Biochemist: The target is guanylate kinase from unclassified Flavobacteriales.

Target sequence: MPSKIIIVSGVSGSGKTTLVNYLLNRKEFNLEFSISACSRAQRPSEVHGKDYLFLSNLEFKNKIDCDEFLEWEEVYVNHFYGTLKSSAELILKSGKNILFDVDVKGALSIKKYFKKNALTIYIQPPSIEVATKRLIERETESKQDLNYRINKMQEEMKFGNEMDCMVINDDLELAQSKIYNYVKDFLIK

Starting minibinder sequence: QEEREAIRRKVLEFVESGELSSESLDKLFIELPGFEPEDVIRTLIEFGNADFLERYFQSDDQGPLPPQERYAYQRVFLRVIAEQ

Predicted structure:
């Protein structure tokens, strides 16, 4: 059976992190995160090629120009993260399935590259009001950051229709069952 | 030793300079290159931020911090708290 790619995306307040961890803990799915490239300094305990591919900013930008990334993002000025096409292909050749946890834009980019071998799953809250309440109740957001996340949430929900599957996360156990079945049905094919 | 003291100074500057928020933590976690997540997390807890970190690591990760980085810090946080 050829290795497959599972791509999970979702908005702030959707509970995406919980569902991603749930999938990773399903040993039968043989899922693994792809090794990312980043432009930050390596930490003493990290191993180049295992934890990350540590690139200089210049090397990262050159690889962008050469179309070597499946997806990439400049998270802060001169702080880049991304997934090399070659890195993902190495994991697939090893017989493991890949899990991507990315935004909608990254998900569509990866889907375009892998086509039928990739499944996109969008995690949505029951409503924007529920997601907003979840963010507020955490009490970890500044007023400006909260507004930014709400606006991003509204924009990303418009693109949910472009995903292969949708999971509305209202009841966690039901959401887990639904995402489990989507992944299982896809991996069997 | 010298690395631990440098970490403590950086975290102290962060805590003294403004309000702790998800945005400021995401930035700190990215901009403290070369420091181990365990040292950063233990220092933040020493400054009285355990409850905030607990809330920060509850679901939802749409901030600038990449998910793999967030998971790495979260795993360290949970381990350190379990030791207490």
């Amino acid at each position: 059976m050829p290795s497959k790619i599972i791509i999970v995306s979702g908005v702030s307040g959707s509970g995406k992190t919980t569902l991603v961890n749930y999938l990773l803990n399903r040993k039968e799915f043989n899922l693994e995160f792809s090794i990312s490239a980043c432009s930050r300094a390596q930490r003493p305990s990290e191993v180049h090629g295992k934890d990350y591919l540590f690139l200089s900013n210049l090397e990262f930008k050159n690889k962008i120009d050469c179309d070597e990334f499946l997806e990439w993002e400049e998270v802060y000025v001169n702080h880049f993260y991304g997934t090399l096409k070659s890195s993902a292909e190495l994991i697939l050749k090893s017989g493991k399935n890949i899990l991507f946890d990315v935004d909608v834009k990254g998900a569509l980019s990866i889907k375009k590259y892998f086509k039928k071998n990739a499944l996109t799953i969008y995690i949505q809250p029951p409503s924007i009001e529920v997601a907003t309440k979840r963010l507020i109740e955490r009490e970890t957001e500044s007023k400006q950051d909260l507004n930014y996340r709400i606006n991003k949430m509204q924009e990303e929900m418009k693109f949910g229709n472009e995903m292969d599957c949708m999971v509305i996360n209202d009841d966690l156990e039901l959401a887990q069952s639904k995402i489990y079945n989507y992944v299982k049905d896809f991996l069997i094919k | 030793q010298e690395e631990r003291e440098a970490i403590r100074r950086k975290v102290l500057e962060f805590v003294e300079s403004g309000e702790l928020s998800s945005e400021s933590l995401d930035k700190l976690f990215i901009e403290l290159p070369g420091f181990e997540p365990e040292d950063v997390i233990r220092t933040l807890i020493e400054f009285g931020n355990a409850d905030f970190l607990e809330r920060y690591f509850q679901s939802d990760d749409q901030g600038p911090l990449p998910p793999q980085e967030r998971y790495a810090y979260q795993r360290v946080f949970l381990r350190v708290i379990a030791e207490q």

Structural biologist: All the structures and effects on binding here are a model's predictions, with no experiment behind them.

Biochemist: What do the binder substitutions P67L and E69S do?

Structural biologist: They are predicted to be very damaging, so the starting design remains our template. In binder helix 5, P67 rests against target D101, while E69 forms salt bridges with target R40 and R43. Serine lacks glutamate's reach and charge, a plausible cause, but this candidate cannot be placed reliably on the target.

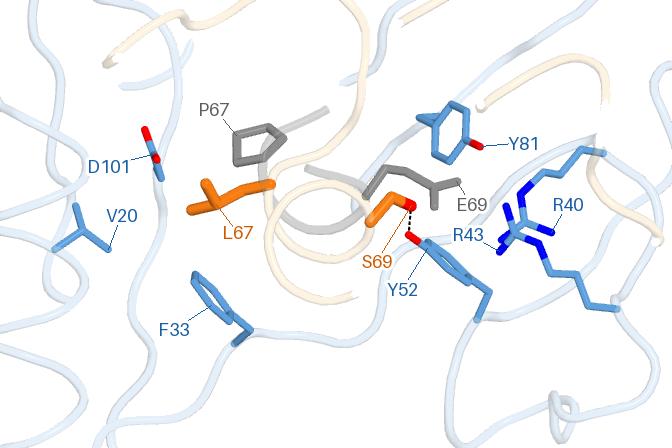
P67L and E69S near target R40, R43 and D101, with old side chains gray, new ones orange and target residues blue. Here and below, any dashes link polar atoms that lie close in one sampled model; some don't hold up in repeat predictions, and the text doesn't count them.

Biochemist: What about S22T with E69N?

Structural biologist: Predicted affinity decreases sharply, and no dependable binding mode emerges. Binder S22, in helix 2, hydrogen-bonds to target T140 and E141, which threonine's extra methyl might disturb. Asparagine at 69 again removes the charge facing the target arginines.

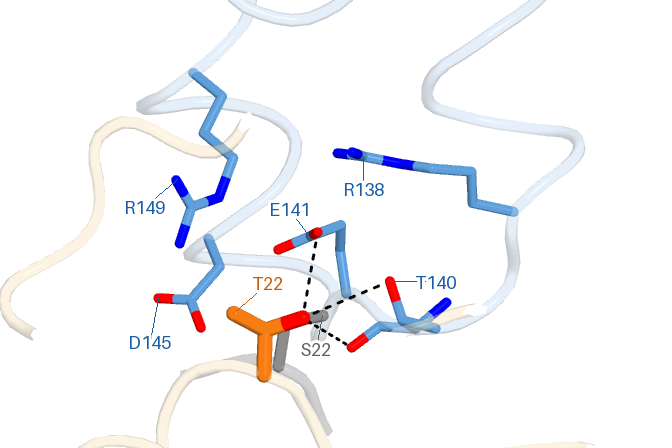
S22T near target T140 and E141.

Biochemist: And the loop substitutions S21T and Q62N?

Structural biologist: They are predicted to be tolerated, without enough benefit to replace the template. Binder position 21 only grazes the target either way. Q62 lies against target V11 and S12, whereas the shorter N62 hydrogen-bonds to target G10, S12, K16, K152 and E156. Binder D60 also gains bonds to target T17, yet these additions bring no clear advantage.

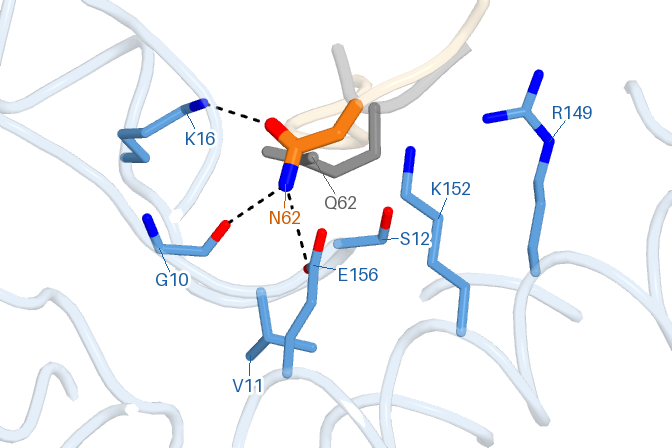
Q62N among target G10, S12, K16, K152 and E156.

Biochemist: How does E23K with Q68F fare?

Structural biologist: The pair is predicted to destabilize the complex severely, leaving no trustworthy placement. Binder E23 sits near the like-charged target D145, so lysine would seem suitable, and binder Q68 only brushes target F33, S36 and Y52. Phenylalanine might crowd that spot, but the contacts don't explain the loss.

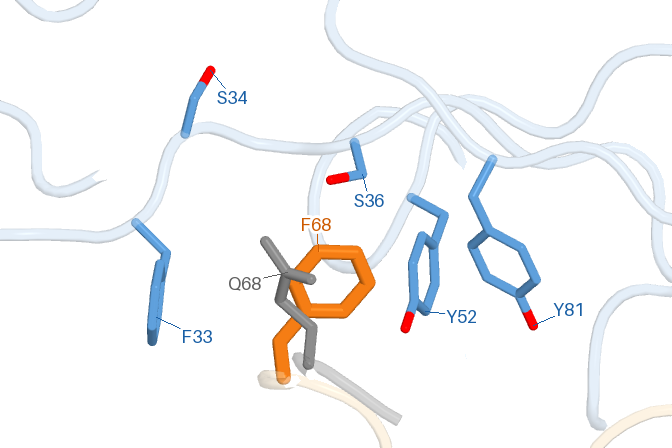
Q68F beside target F33, S36 and Y52.

Biochemist: What if helix 5 carries Q68R and Q74I?

Structural biologist: Predicted affinity decreases. Binder R68 reaches target F33 and hydrogen-bonds to the target backbone at K50 and D51, while I74 makes only glancing contact. Elsewhere, binder D26 loses its salt bridge to target R149, so the local gains may come at a cost to the wider fit.

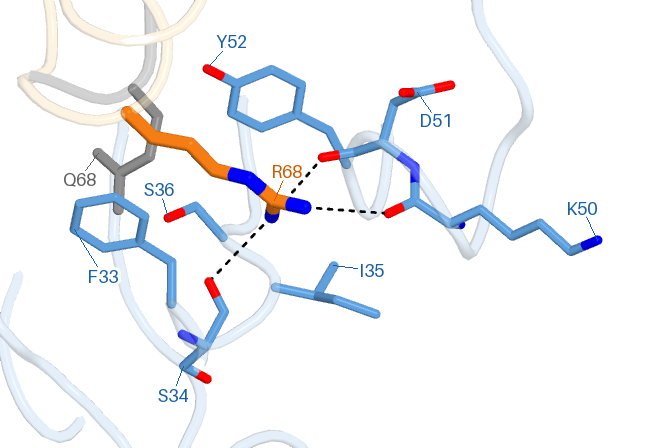
Q68R near target F33, K50 and D51.

Biochemist: What happens with P33V and P64F?

Structural biologist: Replacing these loop prolines is predicted to be tolerated, and the template stays. Binder position 33 moves from target A41 to R40 and gains a backbone hydrogen bond to target R43. Binder F64 gives up proline's packing against target Y76, and D26 loses its salt bridge. Gains and losses seem to cancel.

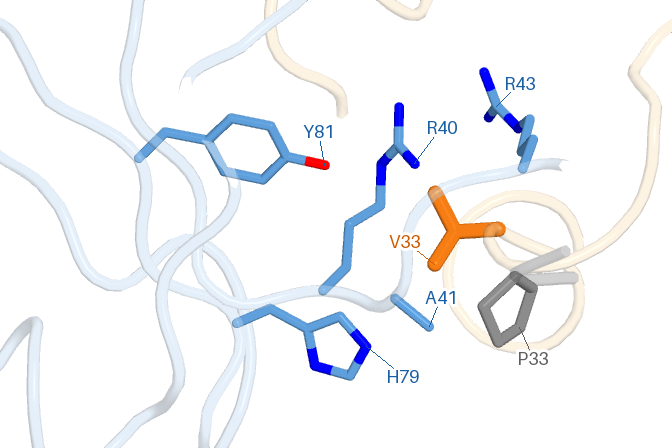
P33V beside target R40, A41 and R43.

Biochemist: And E23Q with F52Y?

Structural biologist: That candidate is predicted to be damaging. Glutamine removes the like charge near target D145, and binder Y52, in helix 4, adds a hydrogen bond to the backbone of target T140. However, binder S22 loses bonds to that same threonine, and D26 loses its salt bridge. The tyrosine may compete with S22, though neither substitution is tested alone.

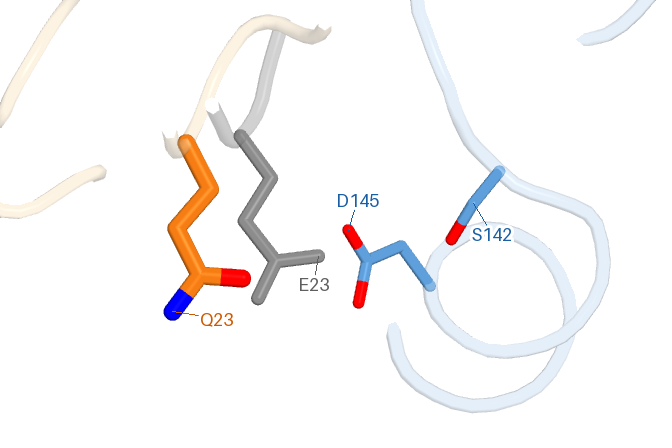
E23Q near target S142 and D145.

Biochemist: How about Q58R and E69Y?

Structural biologist: They are predicted to destabilize the complex greatly, with no credible bound arrangement. Binder Q58, in helix 4, has no lasting target contact, so suspicion falls on position 69, where a bulky neutral ring cannot supply salt bridges to target R40 and R43.

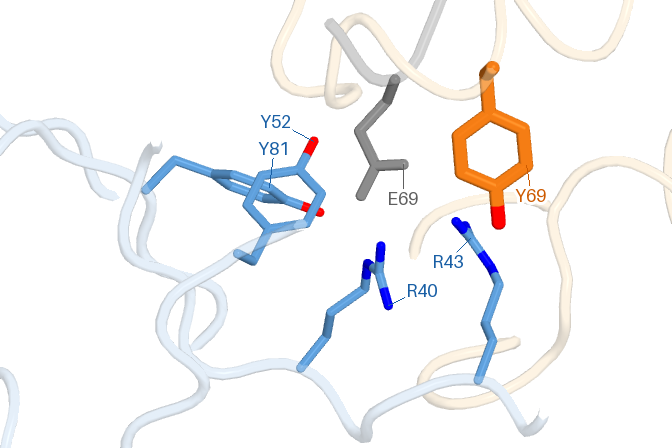
E69Y laid onto the template's pose, near target R40, R43, Y52 and Y81.

Biochemist: What does P33A do alongside Q62N?

Structural biologist: Predicted affinity increases, and this becomes the template. Binder A33 makes a backbone hydrogen bond to target R43, perhaps because removing proline frees the loop. Binder N62 again bonds to target G10, S12, K152 and E156, and D60 gains bonds to target G13 and T17, although S22 loses those to target T140. Q62N made little difference in its earlier pairing, so the credit goes to the combination.

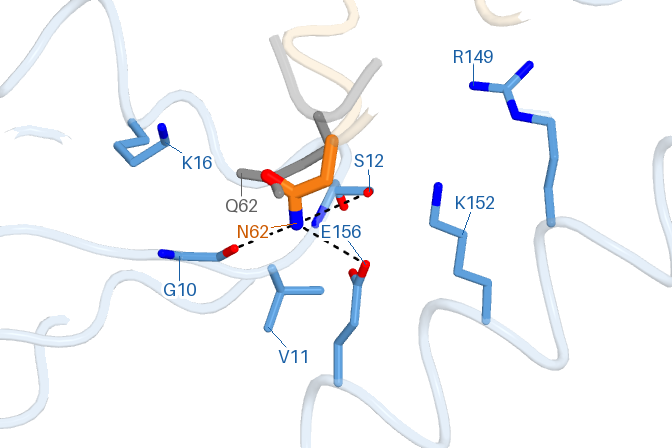
Q62N with target G10, S12, K152 and E156.

Biochemist: On that template, what do I30L and G34E do?

Structural biologist: They are predicted to stabilize the complex, and both carry forward. In binder helix 2, leucine preserves the hydrophobic contact with target V75 and Y76. In the following loop, glutamate lies against target A41, where glycine had no side chain to offer. Binder S22 also recovers its backbone bond to target T140. Improved packing is a reasonable reading, since E34 forms no salt bridge.

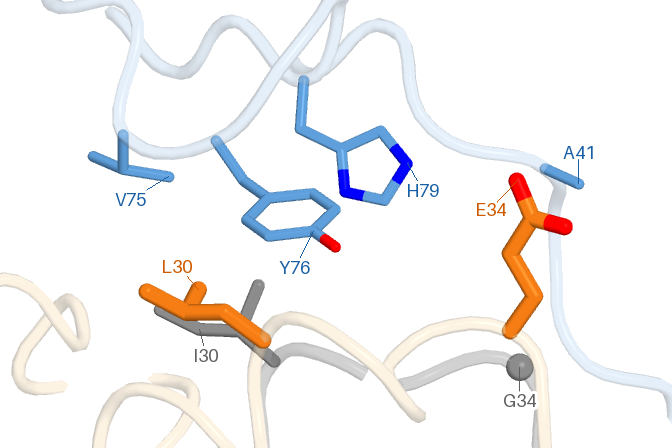
I30L and G34E near target A41, V75 and Y76.

Biochemist: What about E36R with F52I?

Structural biologist: Predicted affinity decreases. Binder E36 touches target P44 and hydrogen-bonds to S45, while binder F52 leans on target T140. Neither replacement keeps a steady contact. Arginine probably cannot stand in for a hydrogen-bond acceptor, and isoleucine may lack the ring's reach.

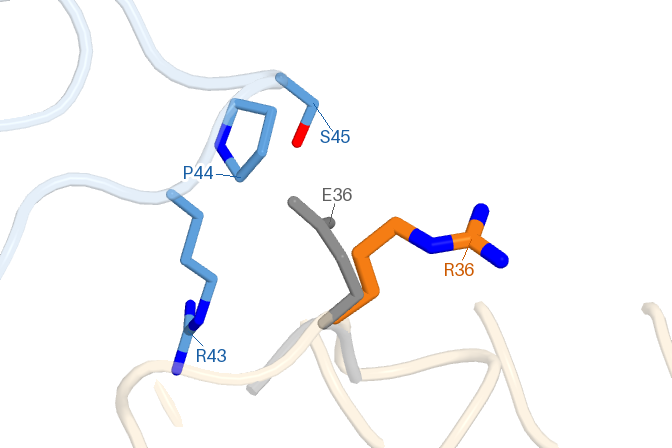
E36R beside target R43, P44 and S45.

Biochemist: And P37V with Y71R?

Structural biologist: This pair is predicted to be advantageous and joins the template. Valine in binder helix 3 sits against target R43, as proline did. In helix 5, arginine exchanges tyrosine's hydrogen bond to target D101 for a salt bridge, and contacts target F33 instead of T17. The charges suit each other, but either substitution could supply the gain.

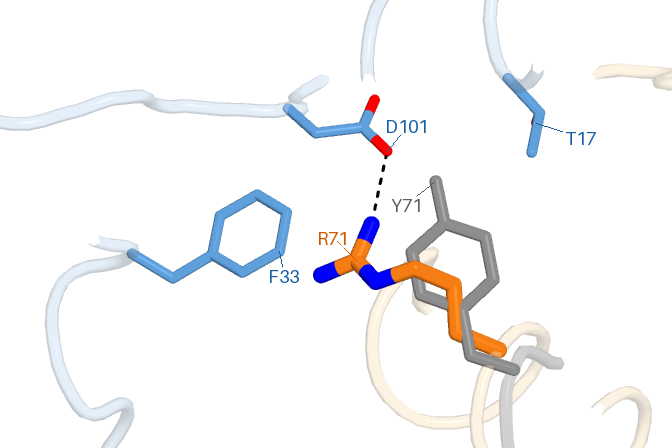
Y71R among target T17, F33 and D101.

Biochemist: What follows from R55Q and R71E?

Structural biologist: They are predicted to be tolerated, but aren't kept. Binder position 55 is peripheral before and after. E71 loses contact with target F33 and D101 at little apparent cost, suggesting that the R71 salt bridge is dispensable.

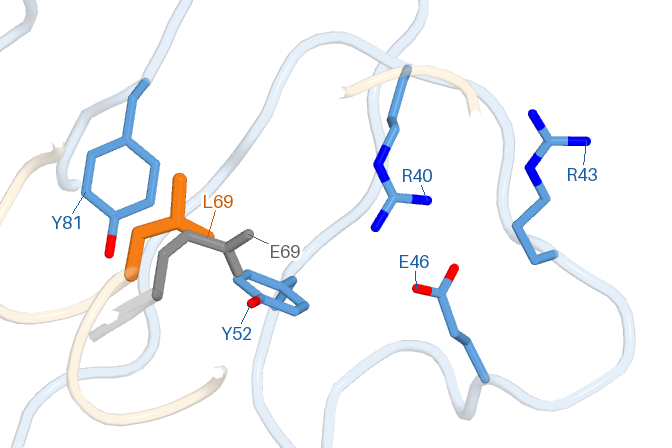
E69L, the substitution drawn here, near target R40, R43, Y52 and Y81.

Biochemist: That passes over A33F with E69L, which comes just before R55Q and R71E, on the same template. How does it compare?

Structural biologist: It is predicted to be very damaging. Binder L69 still packs against target Y52 and Y81, and F33 settles against target C38, R40 and H79. But the salt bridges from position 69 disappear and the binder shifts. Packing apparently cannot replace that charge, whereas the R55Q and R71E candidate reverses the charge at 71 with predicted affinity about unchanged.

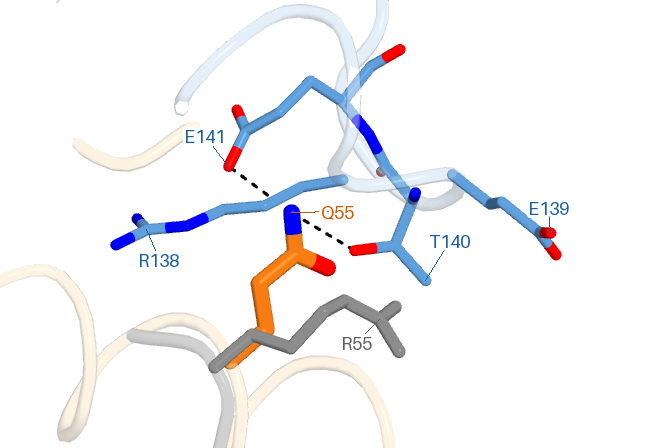
R55Q near target R138, E139, T140 and E141.

Biochemist: How do E31K and E34Y fare?

Structural biologist: Predicted affinity decreases steeply. Binder K31, in helix 2, still meets target Y76, but Y34 loses glutamate's contact with target A41 and merely skims P44. The binder shifts, with D61 and N62 losing their packing against target S12 and E156, respectively. Either the charge reversal or the bulky ring could be responsible.

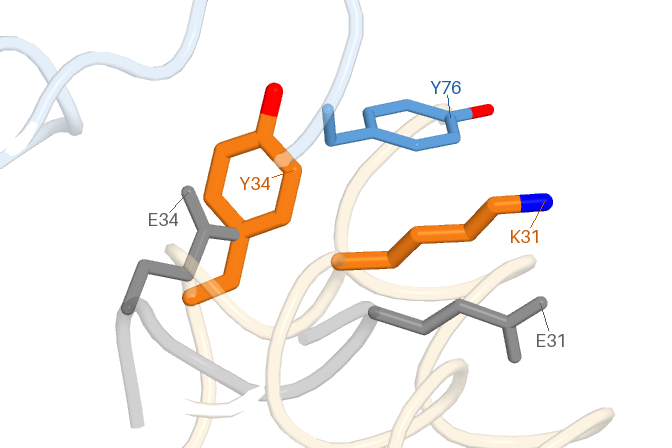
E31K and E34Y with target Y76, the template laid onto the candidate's pose.

Biochemist: And E31N with E36M?

Structural biologist: They are predicted to destabilize the complex severely, and the binder's position becomes uncertain. Methionine cannot reproduce binder E36's side-chain hydrogen bonds to target S45, and asparagine may be too short to reach target Y76. Their separate effects are unresolved.

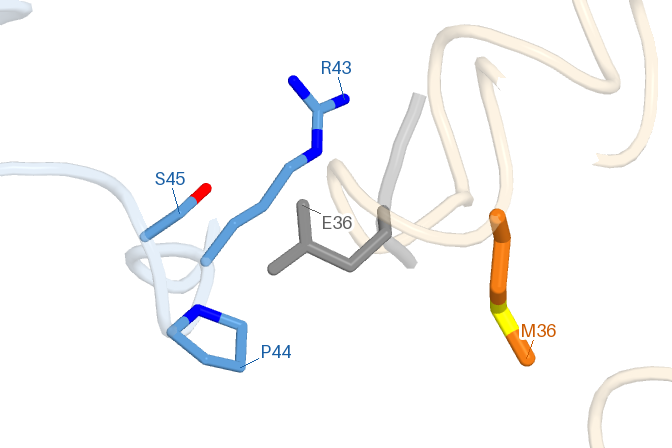
E36M near target R43, P44 and S45.

Biochemist: Which design comes out best overall?

Structural biologist: The template carrying I30L, P33A, G34E, P37V, Q62N and Y71R. Its predicted affinity increases greatly over the start, and its interface is modelled with confidence.

Final sequence: QEEREAIRRKVLEFVESGELSSESLDKLFLELAEFEVEDVIRTLIEFGNADFLERYFQSDDNGPLPPQERRAYQRVFLRVIAEQ

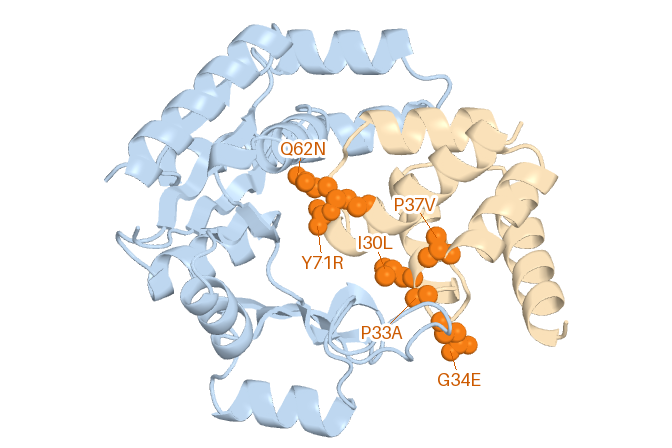
The whole final complex, with the target pale blue, the binder pale orange and substituted side chains as orange spheres.

Biochemist: So what does this target want from a binder?

Structural biologist: The predictions most consistently favor glutamate at binder position 69, facing target R40 and R43. Every candidate replacing it fares far worse, though each carries another substitution too. They also favor short polar side chains at binder 60 and 62, bonding along the target stretch from G10 to T17, and an aliphatic residue at binder 30 against target V75 and Y76.

Around target A41 to S45, the favored binder offers backbone hydrogen bonds from A33 and F35, packing from E34 and V37, and an acceptor at E36. Arginine suits binder position 71 but appears optional. The predictions argue against replacing the binder's glutamates at 31, 34, 36 and 69, and against bulky residues at 68, although all of that evidence comes from paired substitutions.